Client: What is the starting design, and how does it sit on its target?
The target, a TIGR01777 family protein from Burkholderiales: MAELCSRWEAAAQSAVTSDMRQVVLRLGVVFGPGGALAPLLMPYRLGFGGRLGSGRQAVSWIHRDDVLALVAAALGDTAMHGTYNAVAPEPVNQSAFAATAGQILGRPVWFHIPAAPIRWLAGEMAELFVDGQRVVPARLASTAFAFRYPTLTSALRDLA
The 63-residue minibinder: MDDFKLKAKIKNDEDLVLKVVDKFIEKMGKGGMFAAYEIVLEIDEKDDTVKVSIKVDDDDDDQ

In silico complex, binder last:
């Protein structure tokens, strides 16, 4: 009975082998060349930038180079396991994103786009624009990983 | 539910892993601007290999 239970335990670990380490990186909006940032910045480049809904919704983002650095860190750091929020550590709401984008691009930010039209056009996807989930990289703080672009300003100066 | 899978050796192919992830990020940005994604790294410490999977992140917490 005990020996059979030991063999069952070994077989039950087939989904996670004894030498396997799993790292899950939950990505925020990845900012990089040719990525999601270009359409996000286009209204600001045209001078139509503004507050979406309340503007208080969180913008959970990460620079592309930091995503790549996190993958590299996960490959080399055997202490990393489980799920990590791959988002920049600076808390940014949509109003702060708008102000920063306007400042970096040298364009005014005067518009307010109410949540109702966005919800009507985007349906359930509207949560990405007007409801924004607050995500913080809490578990990354306990690792040796260091962000190259920890602030929205630093990222937009590089990418805008 | 996996959109992409790659198996590679870490010591010899880290650059390949990073290039593949980079190209996938570029492709996802063009097609899924506001979709939430997960990169799943399954690392075999004994073989020094990695399996990379990229999934669309679901709001449900039923992992």
């Amino acid at each position: 009975m005990a020996e059979l239970c030991s063999r069952w335990e070994a077989a039950a670990q087939s989904a996670v082998t004894s030498d396997m380490r799993q790292v899950v990186l939950r990505l925020g909006v990845v900012f990089g060349p040719g990525g999601a940032l270009a359409p996000l910045l286009m209204p600001y480049r045209l001078g139509f930038g503004g507050r979406l809904g309340s503007g208080r919704q969180a913008v959970s983002w990460i620079h592309r180079d930091d995503v790549l650095a996190l993958v590299a860190a996960a490959l080399g750091d055997t202490a990393m396991h489980g799920t990590y929020n791959a988002v920049a550590p600076e808390p940014v709401n949509q109003s702060a994103f708008a102000a920063t984008a306007g400042q970096i691009l040298g364009r005014p930010v005067w518009f307010h786009i109410p949540a109702a039209p966005i919800r009507w056009l985007a349906g359930e996807m509207a949560e990405l624009f007007v409801d924004g989930q607050r995500v913080v990289p809490a578990r990354l703080a306990s690792t040796a990983f260091a962000f190259r672009y920890p602030t929205l300003t630093s990222a937009l100066r590089d990418l805008a | 539910m996996d959109d992409f899978k790659l198996k590679a050796k870490i010591k010899n192919d880290e650059d390949l892993v990073l290039k593949v992830v980079d190209k996938f990020i570029e492709k996802m940005g063009k097609g899924g601007m506001f979709a939430a994604y997960e990169i799943v790294l399954e690392i075999d410490e004994k073989d020094d290999t990695v399996k990379v999977s990229i999934k669309v992140d679901d709001d449900d917490d039923d992992q």

Consultant: Every structure and outcome here is a computed prediction, with no laboratory measurement behind it. The binder's second strand runs alongside a target strand, with binder Tyr37, Ile39, Leu41 and Ile43 making backbone hydrogen bonds to target Leu27, Leu25, Val23 and Arg21. The binder's first helix lays Leu18, Val21 and Ile25 against the target helix bearing Val67, Leu68 and Val71. From a binder loop, Phe34 reaches target Leu40, Leu128 and Phe129.

Client: Each step mutates the incumbent, the best binder so far. What happens with methionine in place of Leu18 and glutamine in place of Ile43?

Consultant: The calculation is indifferent, so the starting design stays. Met18 keeps target Ala72 and trades target Val71 for Leu68. Gln43 gives up packing on target Arg21 and Leu75, but keeps its backbone bond and adds a hydrogen bond to that arginine, which may compensate.

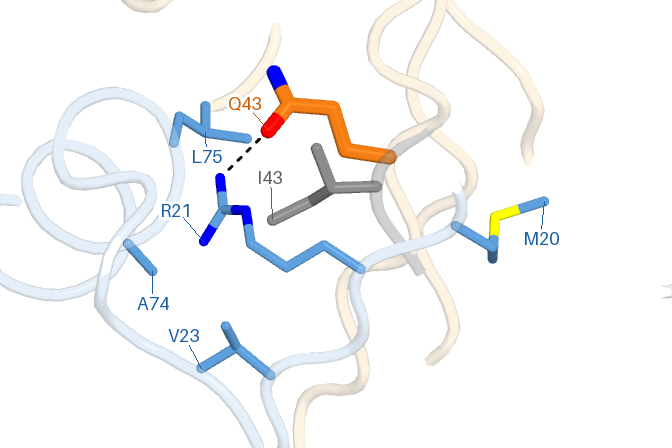
Glutamine in place of Ile43 near target Arg21 and Leu75, with old side chains gray, new ones orange and target residues blue. Here and below, any dashes link polar atoms that lie close in one sampled model; the description keeps to bonds found in a majority of the models.

Client: And threonine in place of Phe34, with alanine in place of Glu38?

Consultant: Neither favored nor disfavored. Thr34 loses the phenylalanine's hydrophobic contacts, and Ala38 loses a salt bridge to target Arg26 and most of its packing. The contacts don't explain why this costs so little.

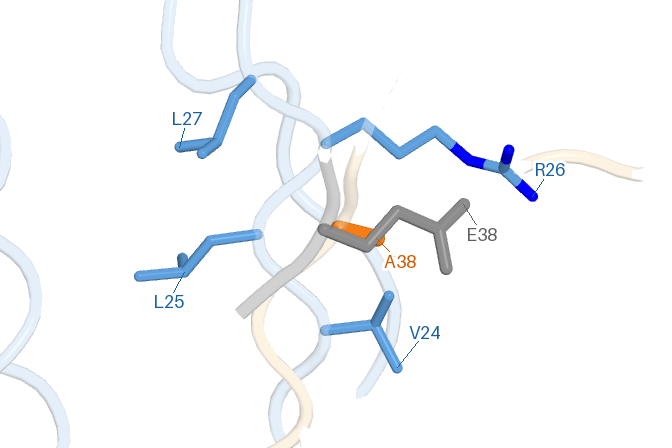
Alanine in place of Glu38, with target Val24 and Arg26.

Client: How about leucine in place of both Lys30 and Met33?

Consultant: The prediction holds level. Leu30, on the helix, picks up target Pro39, while Leu33, in the loop, moves from target Ala36 and Pro39 to Val29. Nonpolar contact seems merely redistributed.

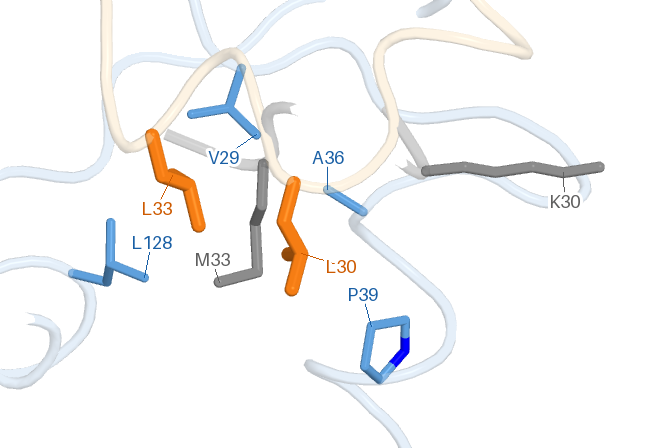
Leucine in place of Lys30 and Met33 near target Val29, Ala36 and Pro39, with the old binder overlaid on the new pose.

Client: Glutamine in place of Leu41, and aspartate in place of Glu42?

Consultant: No real change. Gln41 preserves the strand pairing and still lies against target Val71, also hydrogen bonding to that residue's backbone. Asp42 bonds to target Gln22. A neutral polar group may be acceptable at 41 because it finds a partner.

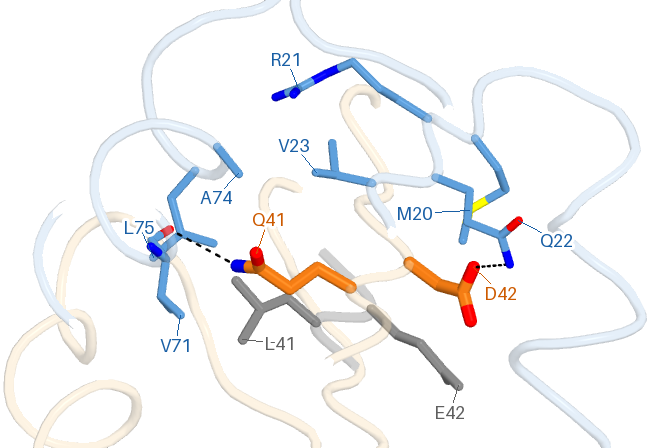
Glutamine in place of Leu41 and aspartate in place of Glu42, with target Gln22, Val23 and Val71.

Client: What about arginine in place of Glu38 and isoleucine in place of Val40?

Consultant: The calculation has no preference. Reversing the charge removes the salt bridge to target Arg26, though Arg38 still rests on target Val24. Ile40 covers target Gln22 and Val24 just as valine does. Again that salt bridge looks dispensable.

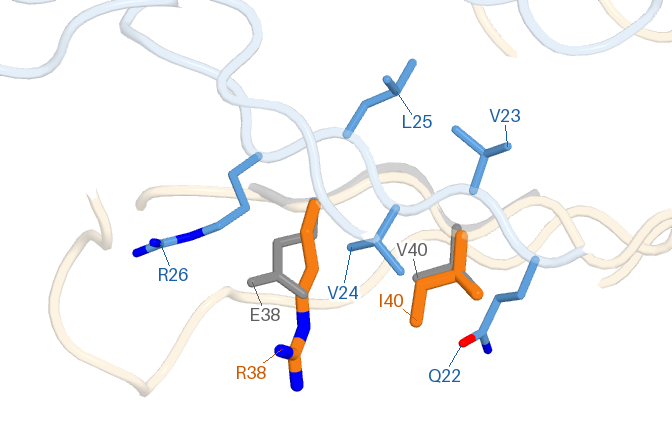
Arginine in place of Glu38 and isoleucine in place of Val40, with target Gln22, Val24 and Arg26.

Client: Glutamate in place of Asp22, and glycine in place of Asp48?

Consultant: This pair is favored and becomes the incumbent. On the helix, Glu22 retains the salt bridge to target Arg64 and the contact with target Leu68, and its longer chain now packs against the arginine too. Position 48, in the third strand, stays off the target. Better reach at 22 could help, as could an effect of glycine on the fold.

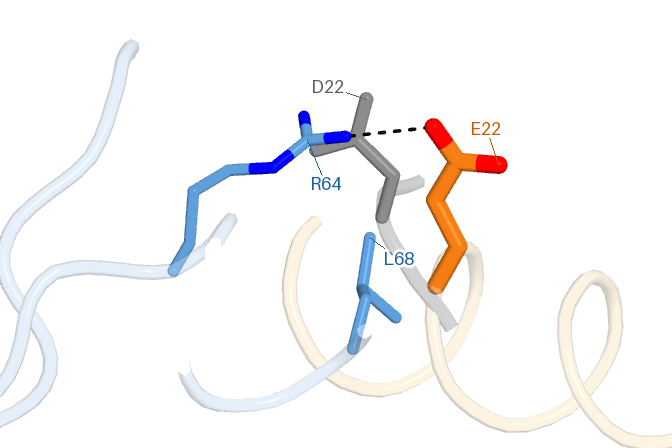
Glutamate in place of Asp22, with target Arg64 and Leu68.

Client: Glutamine in place of Leu16, with alanine in place of Tyr37?

Consultant: It comes out even, so neither is kept. Position 16 has no lasting target contact either way. Ala37 still bonds to target Leu27 through its backbone, which requires no ring.

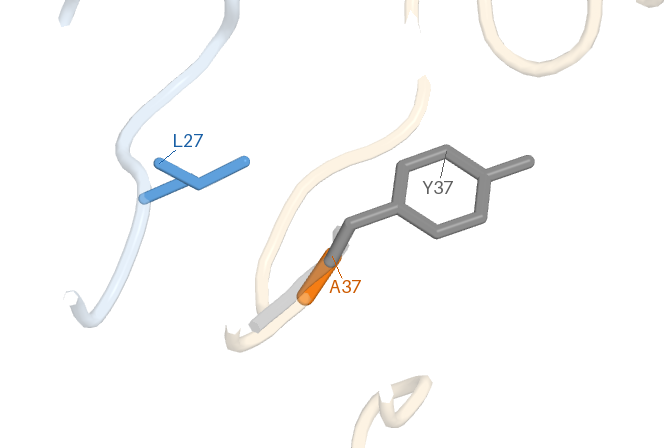
Alanine in place of Tyr37, beside target Leu27.

Client: Suppose we have alanine in place of Glu42, glutamine in place of Lys46 and leucine in place of Val50?

Consultant: The calculation disfavors that. In the loop, Gln46 loses the packing and salt bridge that lysine makes with target Asp19. Position 42 only grazes the target before and after, and Leu50 touches target Leu75 as valine does. The lost contact or the extra bulk at 50 might be responsible.

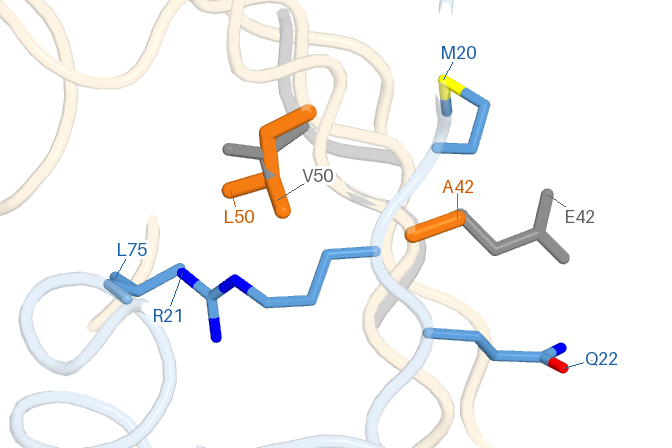
Alanine in place of Glu42 and leucine in place of Val50, with target Gln22 and Leu75.

Client: And leucine in place of both Glu26 and Lys46, plus alanine in place of Lys51?

Consultant: This one ties with the incumbent and is set aside. Leu26 just brushes target Pro33, and position 51 stays clear of the target. Leu46 cannot form the salt bridge but still packs on target Asp19, suggesting that lost charge alone does not explain the previous step.

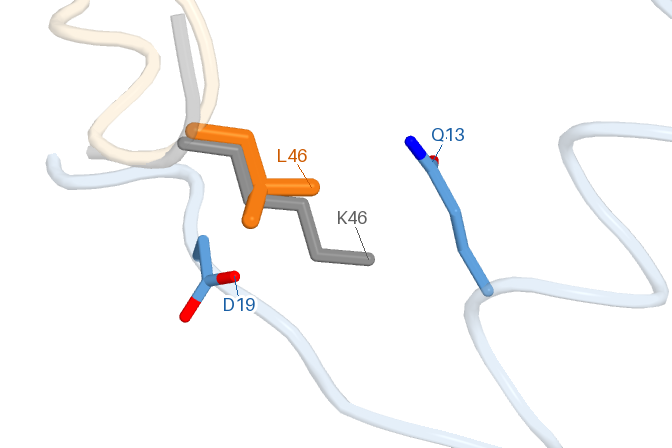
Leucine in place of Lys46, with target Gln13 and Asp19.

Client: What of proline in place of Met33, and phenylalanine in place of both Tyr37 and Asp60?

Consultant: Favored, and all three carry forward. Pro33 keeps target Ala36, releases target Pro39, and may stiffen the loop. Phe37 adds side-chain packing on target Leu27 to the existing backbone bond, a natural fit for a nonpolar ring. Phe60 makes no persistent target contact. The gain cannot be assigned to any single mutation.

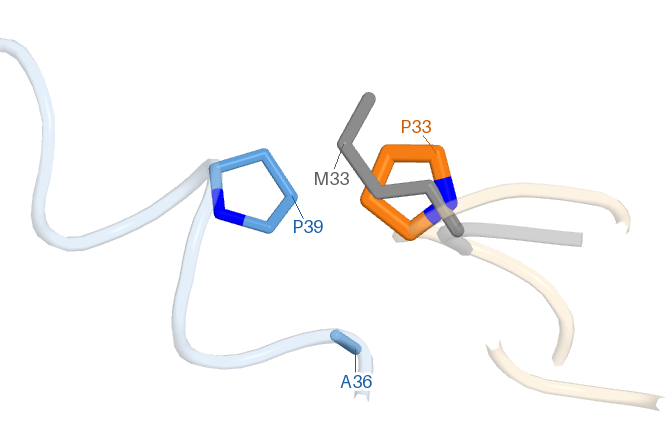
Proline in place of Met33, with target Ala36 and Pro39.

Client: Then leucine in place of both Pro33 and Phe37, with aspartate in place of Leu41?

Consultant: Strongly disfavored. The binder no longer settles into a reliable pose, so there are no new contacts to read. I suspect Asp41, which would put a charge where leucine meets target Val71. Neutral glutamine is tolerated there earlier, as is leucine at 33, but the cause remains an inference.

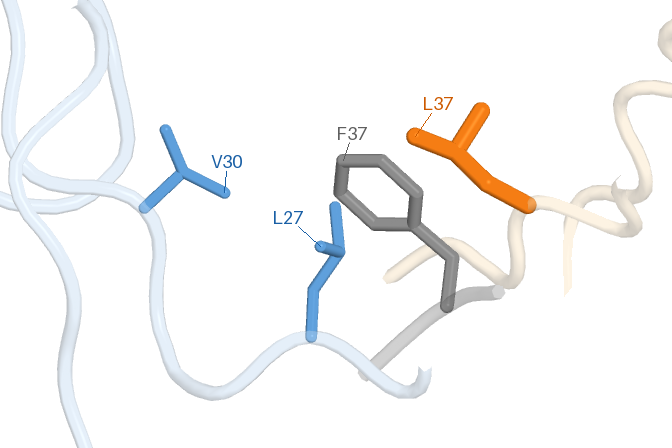
Leucine in place of Phe37 near target Leu27 and Val30, with the variant overlaid on the earlier design's pose.

Client: Threonine in place of Val40, and histidine in place of Asp62?

Consultant: The result is essentially unchanged. Threonine has valine's branched shape and sits on the same target Gln22 and Val24, while position 62 stays off the interface. Binder Glu38 loses its salt bridge without evident cost.

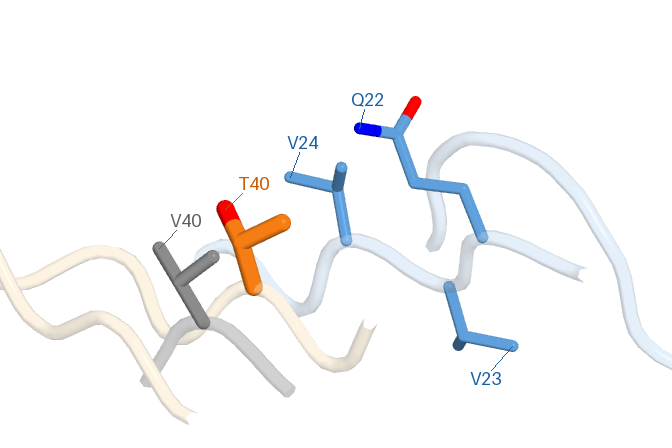
Threonine in place of Val40, with target Gln22 and Val24.

Client: How do glutamine in place of Gly29 and histidine in place of Asp61 fare?

Consultant: The calculation favors them, making this the incumbent. Where glycine offers no lasting contact, Gln29 reaches from the helix to hydrogen bond with the backbone of target Val30. Binder Phe34 also gains target Ala36. The new bond is a plausible reason, although His61, away from the interface, may contribute.

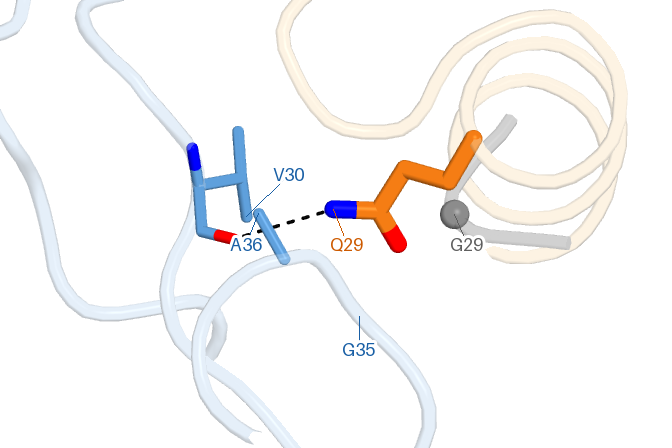
Glutamine in place of Gly29, with target Val30, Gly35 and Ala36.

Client: Leucine in place of Ala8, and isoleucine in place of Val40?

Consultant: That pair is disfavored. Leu8, in the first strand, has no regular target contact, and Ile40 keeps valine's partners. Elsewhere, binder Phe34 loses target Leu40 and binder Ile43 stops packing on target Arg21. Since isoleucine at 40 is tolerated in an earlier design, Leu8 may be disturbing the fold.

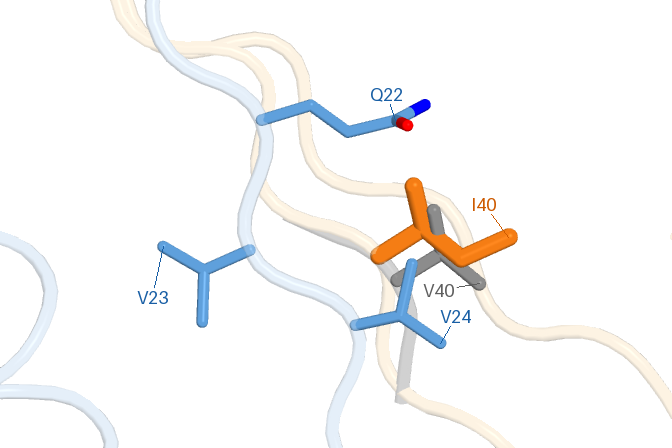
Isoleucine in place of Val40, with target Gln22, Val23 and Val24.

Client: What about aspartate in place of both Glu14 and Glu38, with valine in place of Gln29?

Consultant: The calculation disfavors this heavily. Asp14 shifts from target Ala72 to Leu75. Val29 touches target Val30 and Gly35, but its side chain cannot make glutamine's hydrogen bond. The shorter Asp38 keeps its packing and loses the bridge to target Arg26. Given the earlier tolerance at 38, the lost bond at 29 is the likelier suspect.

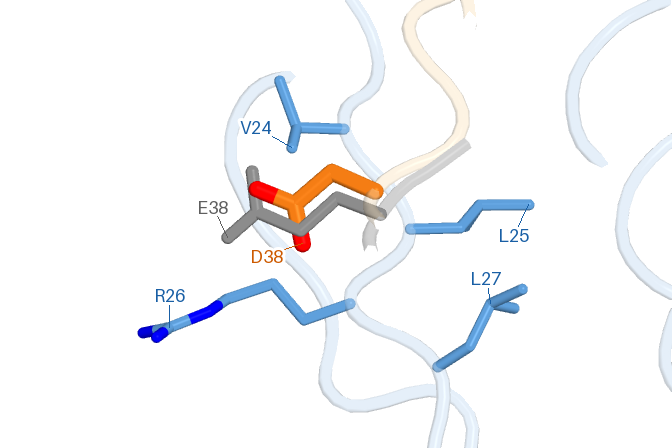
Aspartate in place of Glu38, with target Val24 and Arg26.

Client: Valine in place of Ile25, glutamine in place of Glu38 and methionine in place of Asp44?

Consultant: These are disfavored by a wide margin. Val25 exchanges target Val67 for Val30, Gln38 keeps target Val24 but loses Arg26, and Met44 lies on target Met20 as aspartate does. The binder's loop also loses contacts with target Ala36 and Leu40. A smaller residue at 25 may seat the helix less well, though nothing isolates it.

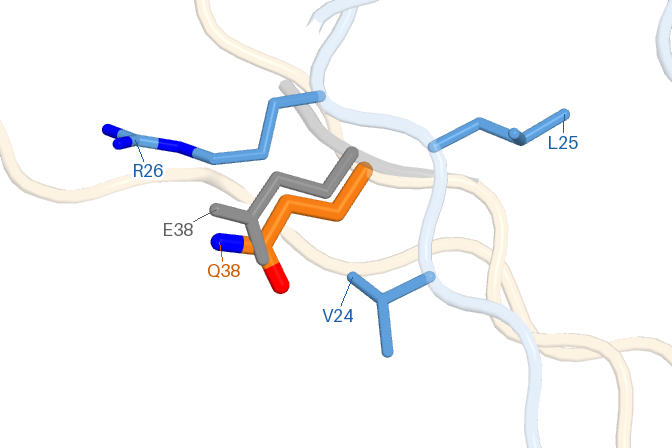
Glutamine in place of Glu38, with target Val24, Leu25 and Arg26.

Client: And valine in place of Phe37, with proline in place of Lys51?

Consultant: Sharply disfavored. Val37 keeps both the backbone bond and the packing with target Leu27, and position 51 remains off the target, yet binder Pro33 and Phe34 lose contacts. Alanine is tolerated earlier at both positions, so I suspect the proline, which lacks the backbone hydrogen a strand uses for pairing.

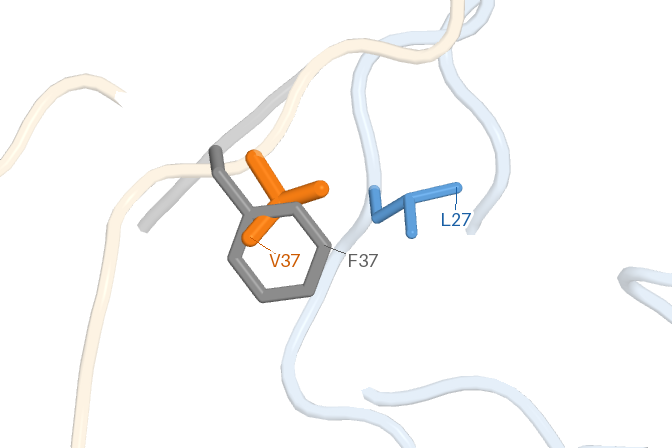
Valine in place of Phe37, beside target Leu27.

Client: Valine in place of Pro33, and arginine in place of Ile39?

Consultant: The calculation strongly disfavors them, and the binder shifts position. Val33 touches target Ala36 and Pro39. Arg39 loses isoleucine's packing on target Leu27, and its backbone bond moves from target Leu25 to Leu27, while binder Leu41 takes over Leu25. The strand pairing has slipped, probably because a long, charged side chain suits this nonpolar spot poorly.

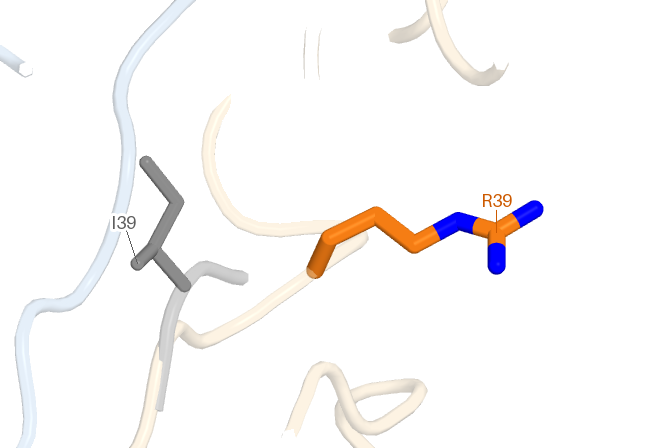
Arginine in place of Ile39, with the old binder overlaid on the new pose and no target residue near enough to draw.

Client: What about valine in place of Ile43 and proline in place of Val50?

Consultant: This is heavily disfavored, and the pose moves. Val43 retains isoleucine's contacts with target Arg21 and Leu75, and position 50 only skims that leucine before and after. Those contacts explain little, but a proline in the third strand could distort the binder's sheet.

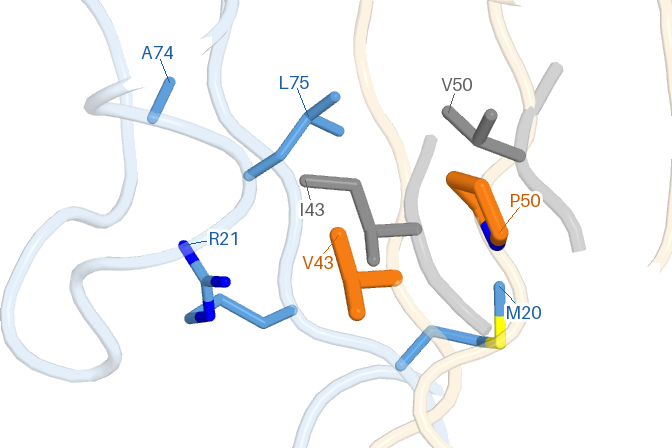
Valine in place of Ile43 and proline in place of Val50, with target Arg21 and Leu75.

Client: Which design comes out best overall?

Consultant: The incumbent that carries Glu22, Gln29, Pro33, Phe37, Gly48, Phe60 and His61. The calculation favors it greatly over the start and models its interface confidently.
Its sequence: MDDFKLKAKIKNDEDLVLKVVEKFIEKMQKGGPFAAFEIVLEIDEKDGTVKVSIKVDDDFHDQ

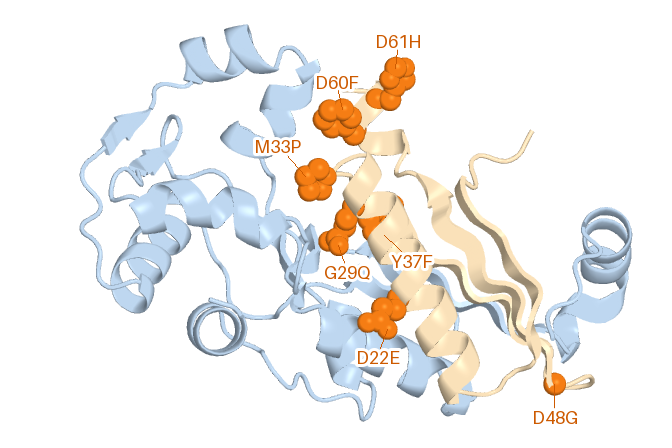
The whole final complex, with the target pale blue, the binder pale orange and side chains that differ from the start as orange spheres.

Client: So what does this target want from a binder?

Consultant: The predictions favor a strand paired with the target through binder positions 37, 39, 41 and 43. It carries nonpolar side chains, with Phe37 and Ile39 on target Leu27 and Leu41 on target Val71, though glutamine is tolerated at 41 and 43. Beside it, a helix presents hydrophobic Leu18, Val21 and Ile25 to target Val67, Leu68, Val71 and Ala72.

At the edges, the favored design has an acidic residue at 22 for target Arg64, a hydrogen bond donor at 29 for the backbone of target Val30, and proline at 33 against target Ala36, though each arrives with other mutations. The binder's Phe34 contacts and its salt bridges at 38 and 46 appear less essential.

The predictions argue against charge at 39 or 41 and proline at 50 or 51, and suggest caution about shrinking Ile25 or enlarging Ala8. All of these are inferences from combined mutations, and real binding remains untested.